User: How does a nanobody grip a site where greasy helix side chains lie beside charged residues and an exposed loop? The target is a STAS domain-containing protein from Conchiformibius.

Target sequence: MHTGIREGCLYVNGTATAHTVTASAYRQFVEQCARSEVHSVDFSGLQRADSVCIGLLLAALRRPQGAPALRGLPESARELAKLYEIQDFFQEQTSF

Starting nanobody: EVQLVESGGGLVQAGGSLRLSCVASGIDLSKSLLAWYRQPPGNERDWVATIIKKLILYADSVKGRFTVSRDNAKNTLYLQMNSLEPEDTATYYCWDNRNRIWGQGTLVTVSS

The two are predicted to dock like this:
Amino acid sequence: MHTGIREGCLYVNGTATAHTVTASAYRQFVEQCARSEVHSVDFSGLQRADSVCIGLLLAALRRPQGAPALRGLPESARELAKLYEIQDFFQEQTSF
Amino acid sequence: EVQLVESGGGLVQAGGSLRLSCVASGIDLSKSLLAWYRQPPGNERDWVATIIKKLILYADSVKGRFTVSRDNAKNTLYLQMNSLEPEDTATYYCWDNRNRIWGQGTLVTVSS
């Protein structure tokens, strides 16, 4: 898993699985997400994600200054959020 | 009125245990993302644990020693702290994502 900040957006790329979200990768994500210039987190660069991605989303939501905008959530993460009945905390705009 | 009130802090010897409570008023805790934070003297607030629905997550520094639970009937969040270390010395806060509010905090001091 790779992360980088560009123009106030934290980009998450690669894979977000139990194997790839190491302790150091998780700490880096949490630190970057907490920065005052970060207003959004974009997950659209993830090729694969499992339940560990829920941990990243919850770290963003617990940010005391307020959750950043969450974009490009993987389908697997959205389905797990529904299973856990927490999808309302990850509301994205839907097209009608 | 929306309010969170922490209690159960105090002075304890290293290796000891404490149970903190966070009682909510005007908030349905069963529908909230709740977190415990702690602020060591002279430092920033650090995340300790989160509970949302059935999911519970802990900071690595407290895993295996701290346990979060929620009593929905009493509208109360708990933090059971075991095997306390001097580094656990801090003011402990509960936080509610939905209303973006903190409690007043409860001080835990762990002596060696």
């Amino acid at each position: 898993m790779h992360t980088g900040i560009r123009e106030g957006c934290l980009y998450v790329n690669g894979t977000a699985t139990a194997h790839t979200v190491t302790a150091s990768a998780y700490r880096q994500f949490v630190e970057q997400c907490a920065r005052s210039e970060v207003h959004s987190v974009d997950f659209s660069g993830l090729q694969r994600a499992d339940s560990v991605c829920i941990g990243l989303l919850l770290a963003a939501l617990r940010r005391p200054q307020g959750a950043p905008a969450l974009r490009g959530l993987p389908e697997s993460a959205r389905e797990l959020a529904k299973l856990y009945e927490i999808q309302d905390f990850f509301q994205e705009q839907t097209s009608f | 009125e929306v309010q969170l009130v922490e209690s159960g802090g105090g002075l304890v010897q290293a290796g000891g245990s404490l149970r903190l409570s966070c009682v909510a008023s005007g908030i349905d805790l069963s529908k909230s993302l709740l977190a415990w934070y702690r602020q060591p003297p002279g430092n920033e607030r650090d995340w300790v644990a989160t509970i949302i629905k059935k999911l519970i997550l802990y900071a690595d520094s407290v895993k295996g020693r701290f346990t979060v639970s929620r009593d929905n009937a009493k509208n109360t969040l708990y933090l059971q702290m075991n095997s306390l270390e001097p580094e656990d010395t801090a003011t402990y806060y509960c936080w509610d994502n939905r209303n973006r509010i903190w409690g007043q905090g409860t001080l835990v001091t762990v002596s060696s």

Expert: It must bury the hydrophobic surface without stranding polar groups. The target's helices present L58, L61, Y84, I86 and F89, with charged R62, E85 and D88 nearby and a loop running from R63 to A67. Numbering is sequential along each chain, not by an antibody scheme. All structures and changes in binding here are computed, not measured.

User: The first trial mutates the binder's CDR2 with L57F. What happens?

Expert: It is predicted to impair binding severely. Leucine rests against target L58, whereas phenylalanine leaves no reliable docking arrangement, perhaps because its rigid ring cannot fit.

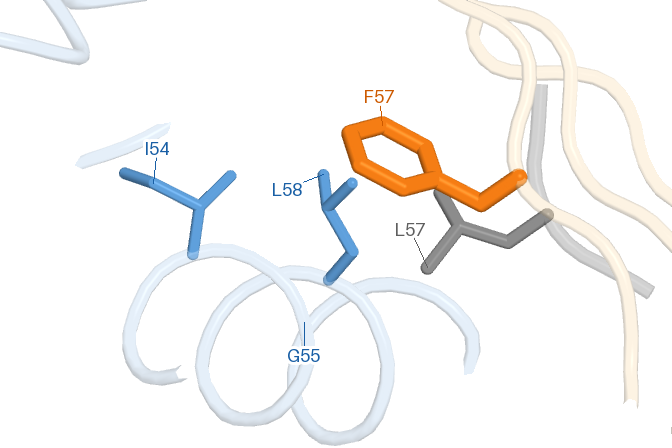
L57F beside target I54, G55 and L58, with the old side chain gray, the new one orange and target residues blue. The close-ups each come from a single predicted structure, whose polar contacts are dashed; some don't hold up in repeat predictions, and the text doesn't count them.

User: What about W95I, in CDR3?

Expert: This is predicted to destabilize the complex greatly. Tryptophan lies against target R62 and P64, and with isoleucine the placement becomes uncertain. A short, branched chain probably cannot replace that broad face.

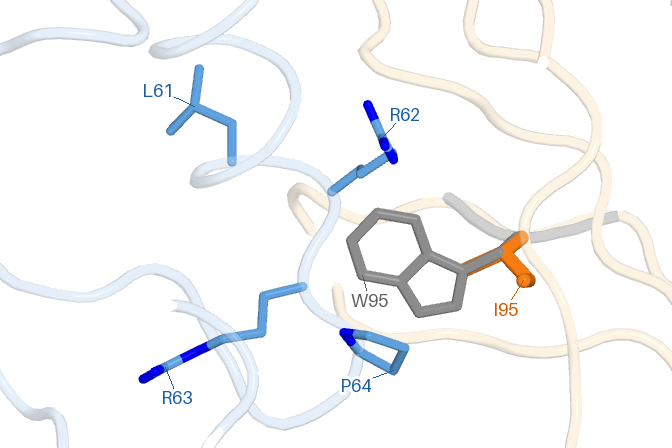
W95I laid onto the earlier design's pose, near target L61, R62, R63 and P64.

User: And W95Y?

Expert: It too is predicted to impair binding severely, with no dependable pose. Aromaticity alone seems insufficient; covering target R62 and P64 may take the larger indole.

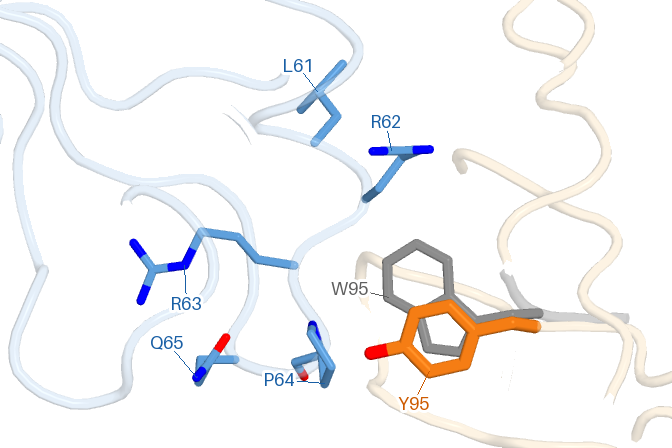
W95Y near target R62, R63 and P64.

User: What does L57E do?

Expert: L57E is predicted to improve binding and becomes the running best. Glutamate keeps the contact with target L58 and adds a salt bridge to target R62, the likely source of the gain. Binder L33 meanwhile trades target F89 for R62.

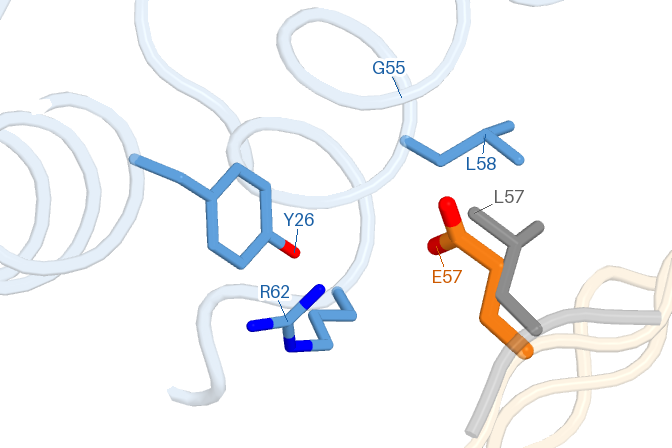
L57E with target Y26, G55, L58 and R62.

User: Next is L55Y, also in CDR2.

Expert: The mutation is predicted to destabilize the complex sharply. Leucine nestles among target L58, Y84 and I86; tyrosine reaches I54 but loses I86, suggesting a poor fit for a long ring.

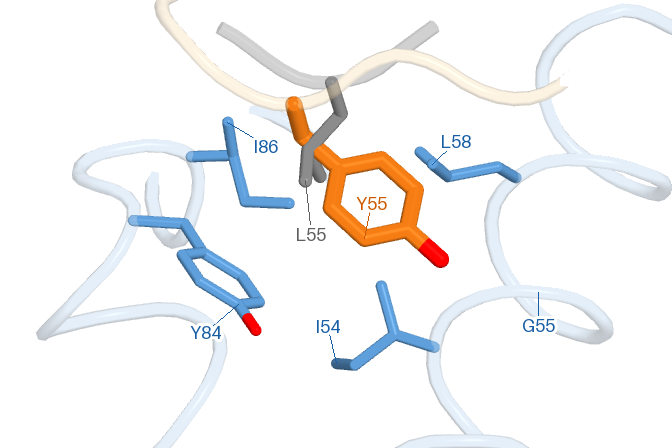
L55Y among target I54, L58, Y84 and I86.

User: How about L55R?

Expert: Arginine is predicted to impair binding. It touches target I54 and L58 but gives up Y84 and I86, and binder K53 also loses I86. This hydrophobic patch probably prefers a compact, uncharged partner.

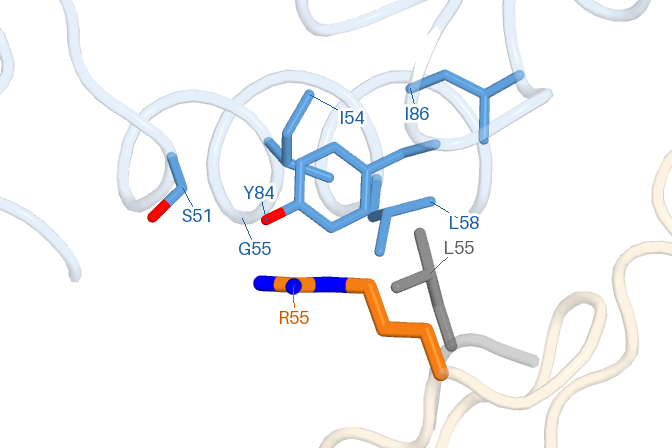
L55R near target I54, L58, Y84 and I86.

User: What comes of N97I, in CDR3?

Expert: It is predicted to destabilize the complex. Isoleucine leans on target L61 and R62 but cannot make asparagine's hydrogen bond to the L61 backbone. Binder Y37 also loses its bond to the target R62 backbone, so the new packing apparently costs too much.

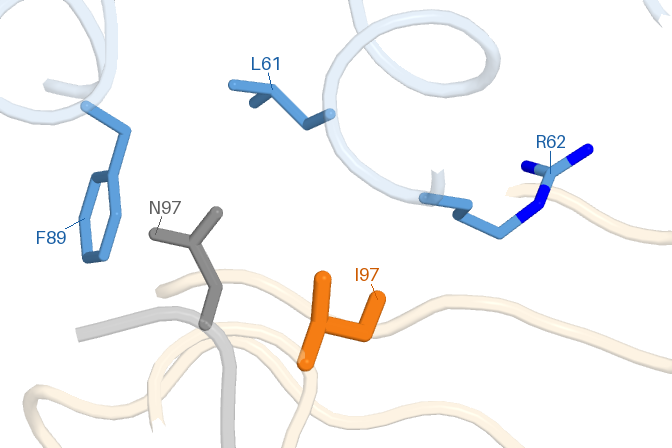
N97I beside target L61, R62 and F89.

User: And N97Q?

Expert: This one is predicted to stabilize the complex and joins L57E in the running best. Glutamine only grazes target L61, A67 and F89, without asparagine's hydrogen bond, while binder L33 regains target F89. These contacts do not clearly explain the gain.

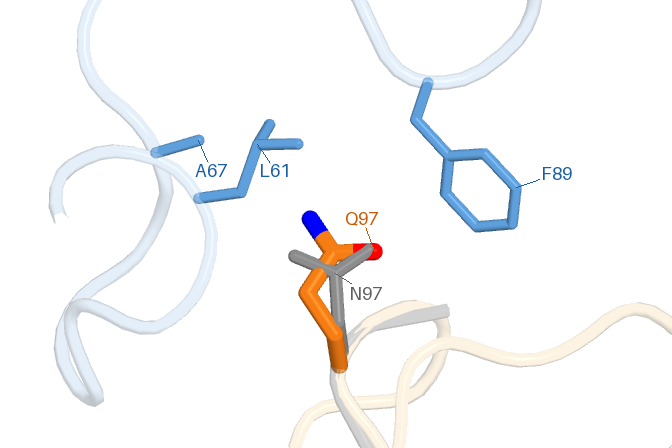
N97Q near target L61, A67 and F89.

User: What about L33F+I52V, in CDR1 and CDR2?

Expert: Together they are predicted to improve binding, and both carry forward. F33 spans target L58, L61, R62 and F89, while the smaller V52 releases L58 but keeps I86 and F89. Binder Q97 now hydrogen-bonds to the backbone of target L61 and F89. Valine may make room for the ring, though neither mutation can be credited alone.

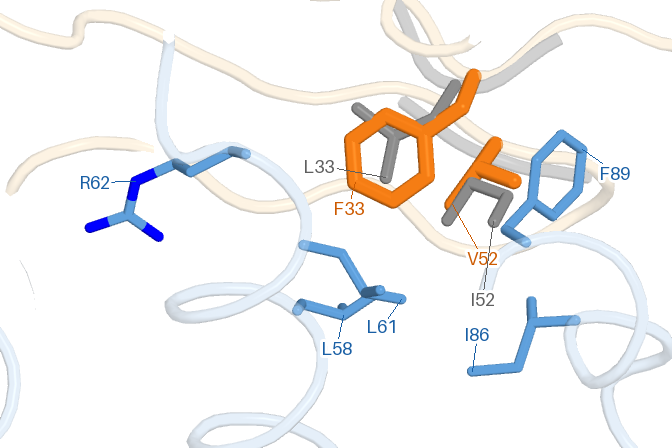
L33F+I52V against target L58, L61, R62, I86 and F89.

User: How does W95M+Q97I fare?

Expert: The pair is predicted to impair binding heavily. Methionine finds no lasting contact where tryptophan covers target R62, R63 and P64. Isoleucine exchanges glutamine's backbone bonds for packing on target R62. Either loss could be responsible.

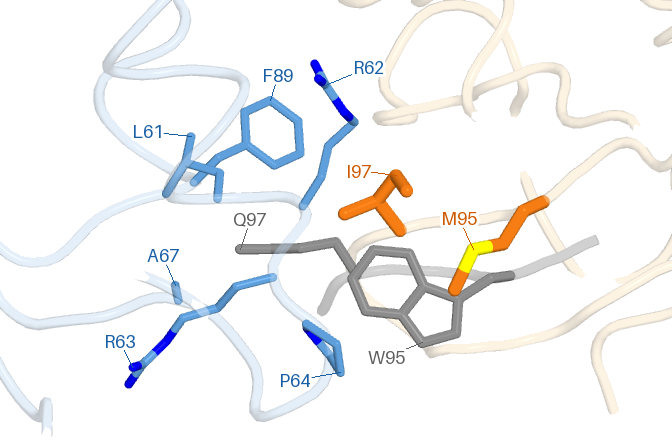
W95M+Q97I near target L61, R62, P64 and F89.

User: And L55F+W95E?

Expert: That is predicted to destabilize the complex severely, leaving no trustworthy pose. It removes both the leucine on target L58, Y84 and I86 and the indole on the loop, so their effects cannot be separated.

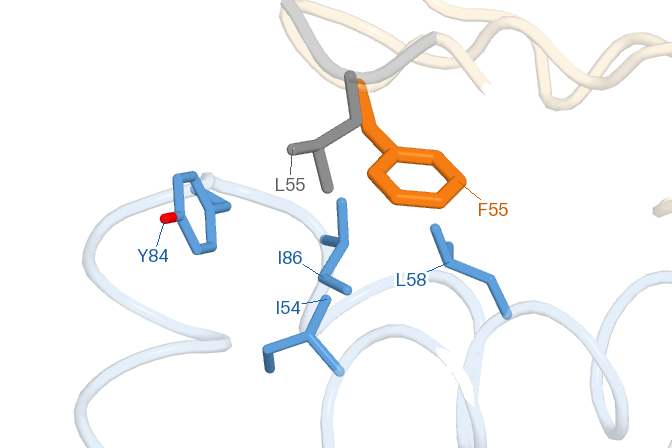
L55F laid onto the earlier design's pose, near target I54, L58, Y84 and I86.

User: What happens with F33Y+R98L?

Expert: The combination is predicted to impair binding greatly. In the running best, F33 sits on the target's hydrophobic patch and R98 skims target D88 and F89. The variant has no well-defined placement, so its contacts offer no explanation.

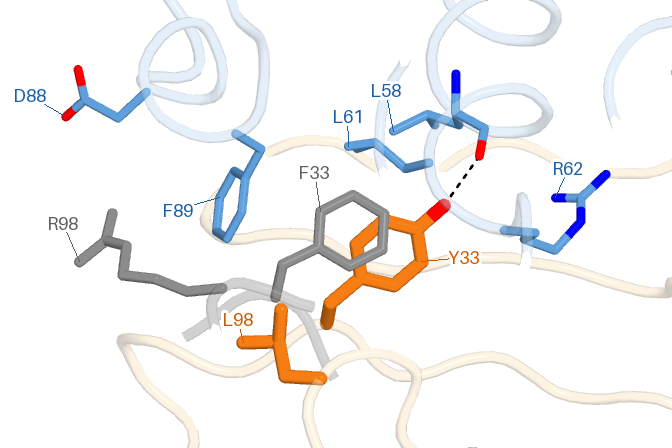
F33Y+R98L near target L58, L61, R62, D88 and F89.

User: What about R100S, in CDR3?

Expert: Binding is predicted to stay about the same, and the running best keeps R100. Arginine hydrogen-bonds to the backbone of target Q65, whereas serine merely brushes P64. That bond seems dispensable.

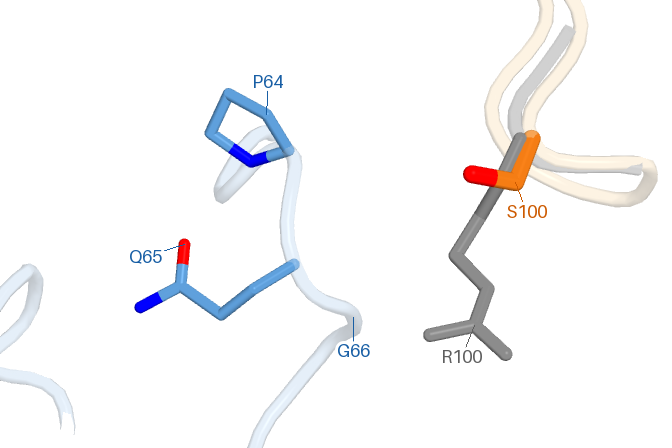
R100S beside target P64, Q65 and G66.

User: What does F33Y do alone?

Expert: It is predicted to destabilize the complex. Tyrosine keeps the ring's packing and bonds to the backbone of target L58, but binder Q97 loses its bond to target F89. Accommodating the hydroxyl may cost more than it returns.

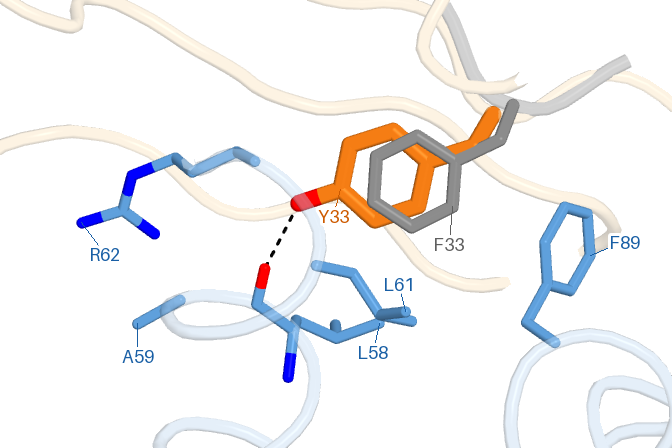
F33Y among target L58, L61, R62 and F89.

User: And R98I?

Expert: Isoleucine there is predicted to impair binding severely. It settles on target F89, which arginine only skims, but binder Y37 loses target R62 and P64, and binder W95 loses R62. The nanobody may shift away from the loop, or miss the positive charge near target D88.

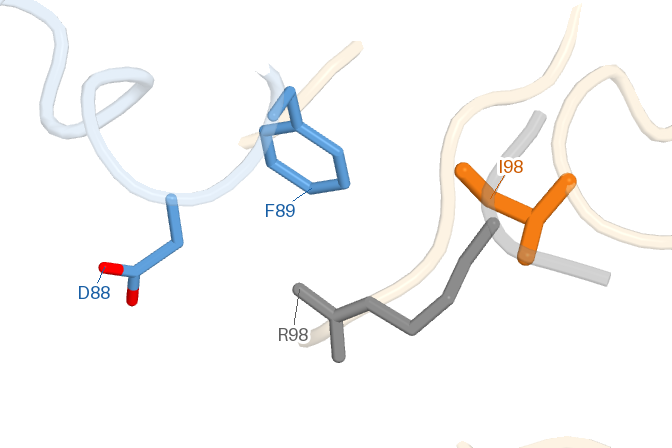
R98I beside target D88 and F89.

User: How about S32A+R100Y?

Expert: These are predicted to destabilize the complex. At CDR1 position 32, either residue hardly meets target F89. Y100 replaces the bond to target Q65 with packing on G66 and a bond to the A67 backbone.

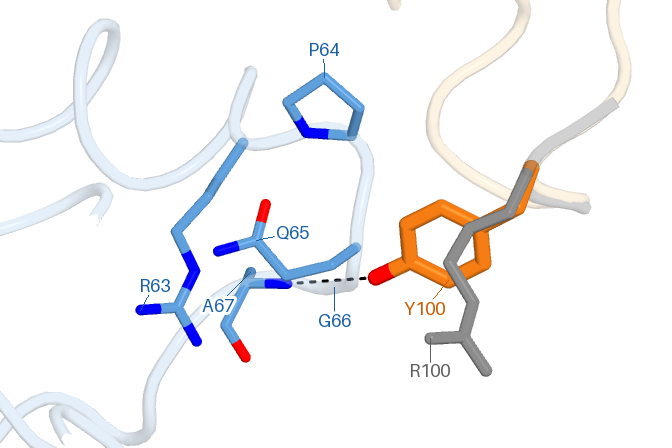
R100Y from this pair, beside target Q65, G66 and A67.

User: And R100Y by itself?

Expert: It also is predicted to impair binding, with the same contacts to target G66 and A67, so the loss does not require S32A. Since serine is tolerated, the ring's bulk is a likelier cause than the missing arginine.

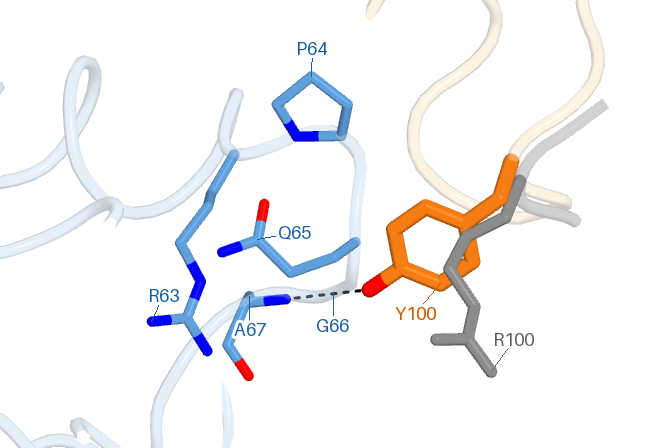
R100Y alone, beside target Q65, G66 and A67.

User: What does K53R+L55I bring?

Expert: The complex is predicted to be about as stable as before, so neither is kept. R53 retains lysine's contact with target E85 and adds a bond to its backbone, packing on F89 and a salt bridge to D88. I55 keeps target L58 and Y84 but loses I86. Gains and losses may cancel.

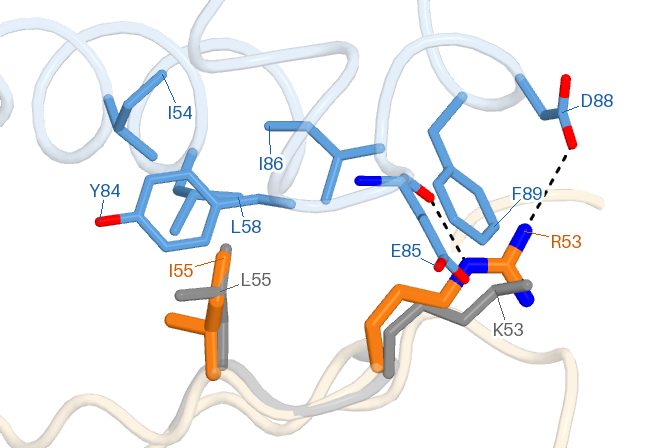
K53R+L55I near target L58, Y84, E85, I86, D88 and F89.

User: Which design is best overall?

Expert: The one carrying L33F+I52V+L57E+N97Q, which is predicted to improve binding greatly over the start, with a confidently modelled interface.

Final sequence: EVQLVESGGGLVQAGGSLRLSCVASGIDLSKSFLAWYRQPPGNERDWVATIVKKLIEYADSVKGRFTVSRDNAKNTLYLQMNSLEPEDTATYYCWDQRNRIWGQGTLVTVSS

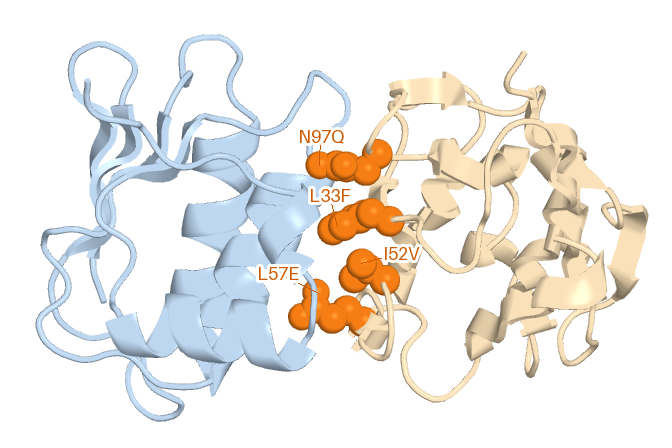
The final complex, with the target pale blue, the binder pale orange and side chains that differ from the start as orange spheres.

User: So what does this target want from a binder?

Expert: The predictions favor close hydrophobic packing on the helices: binder F33 paired with V52 over target L58, L61, I86 and F89, and leucine at 55 against L58, Y84 and I86. They favor tryptophan at binder position 95 across target R62 to P64, with framework Y37, W47 and W102 in support.

Around that core, they favor glutamine at binder position 97 for reaching the target's backbone, arginine retained at 98, and glutamate at 57, although its salt bridge to target R62 is not among the final design's contacts. Position 100 accepts arginine or serine.

They disfavor replacing W95, phenylalanine at 57, tyrosine at 33, 55 or 100, arginine at 55, and isoleucine at 97 or 98. Extra contacts alone do not ensure better predicted binding, especially when they displace existing ones.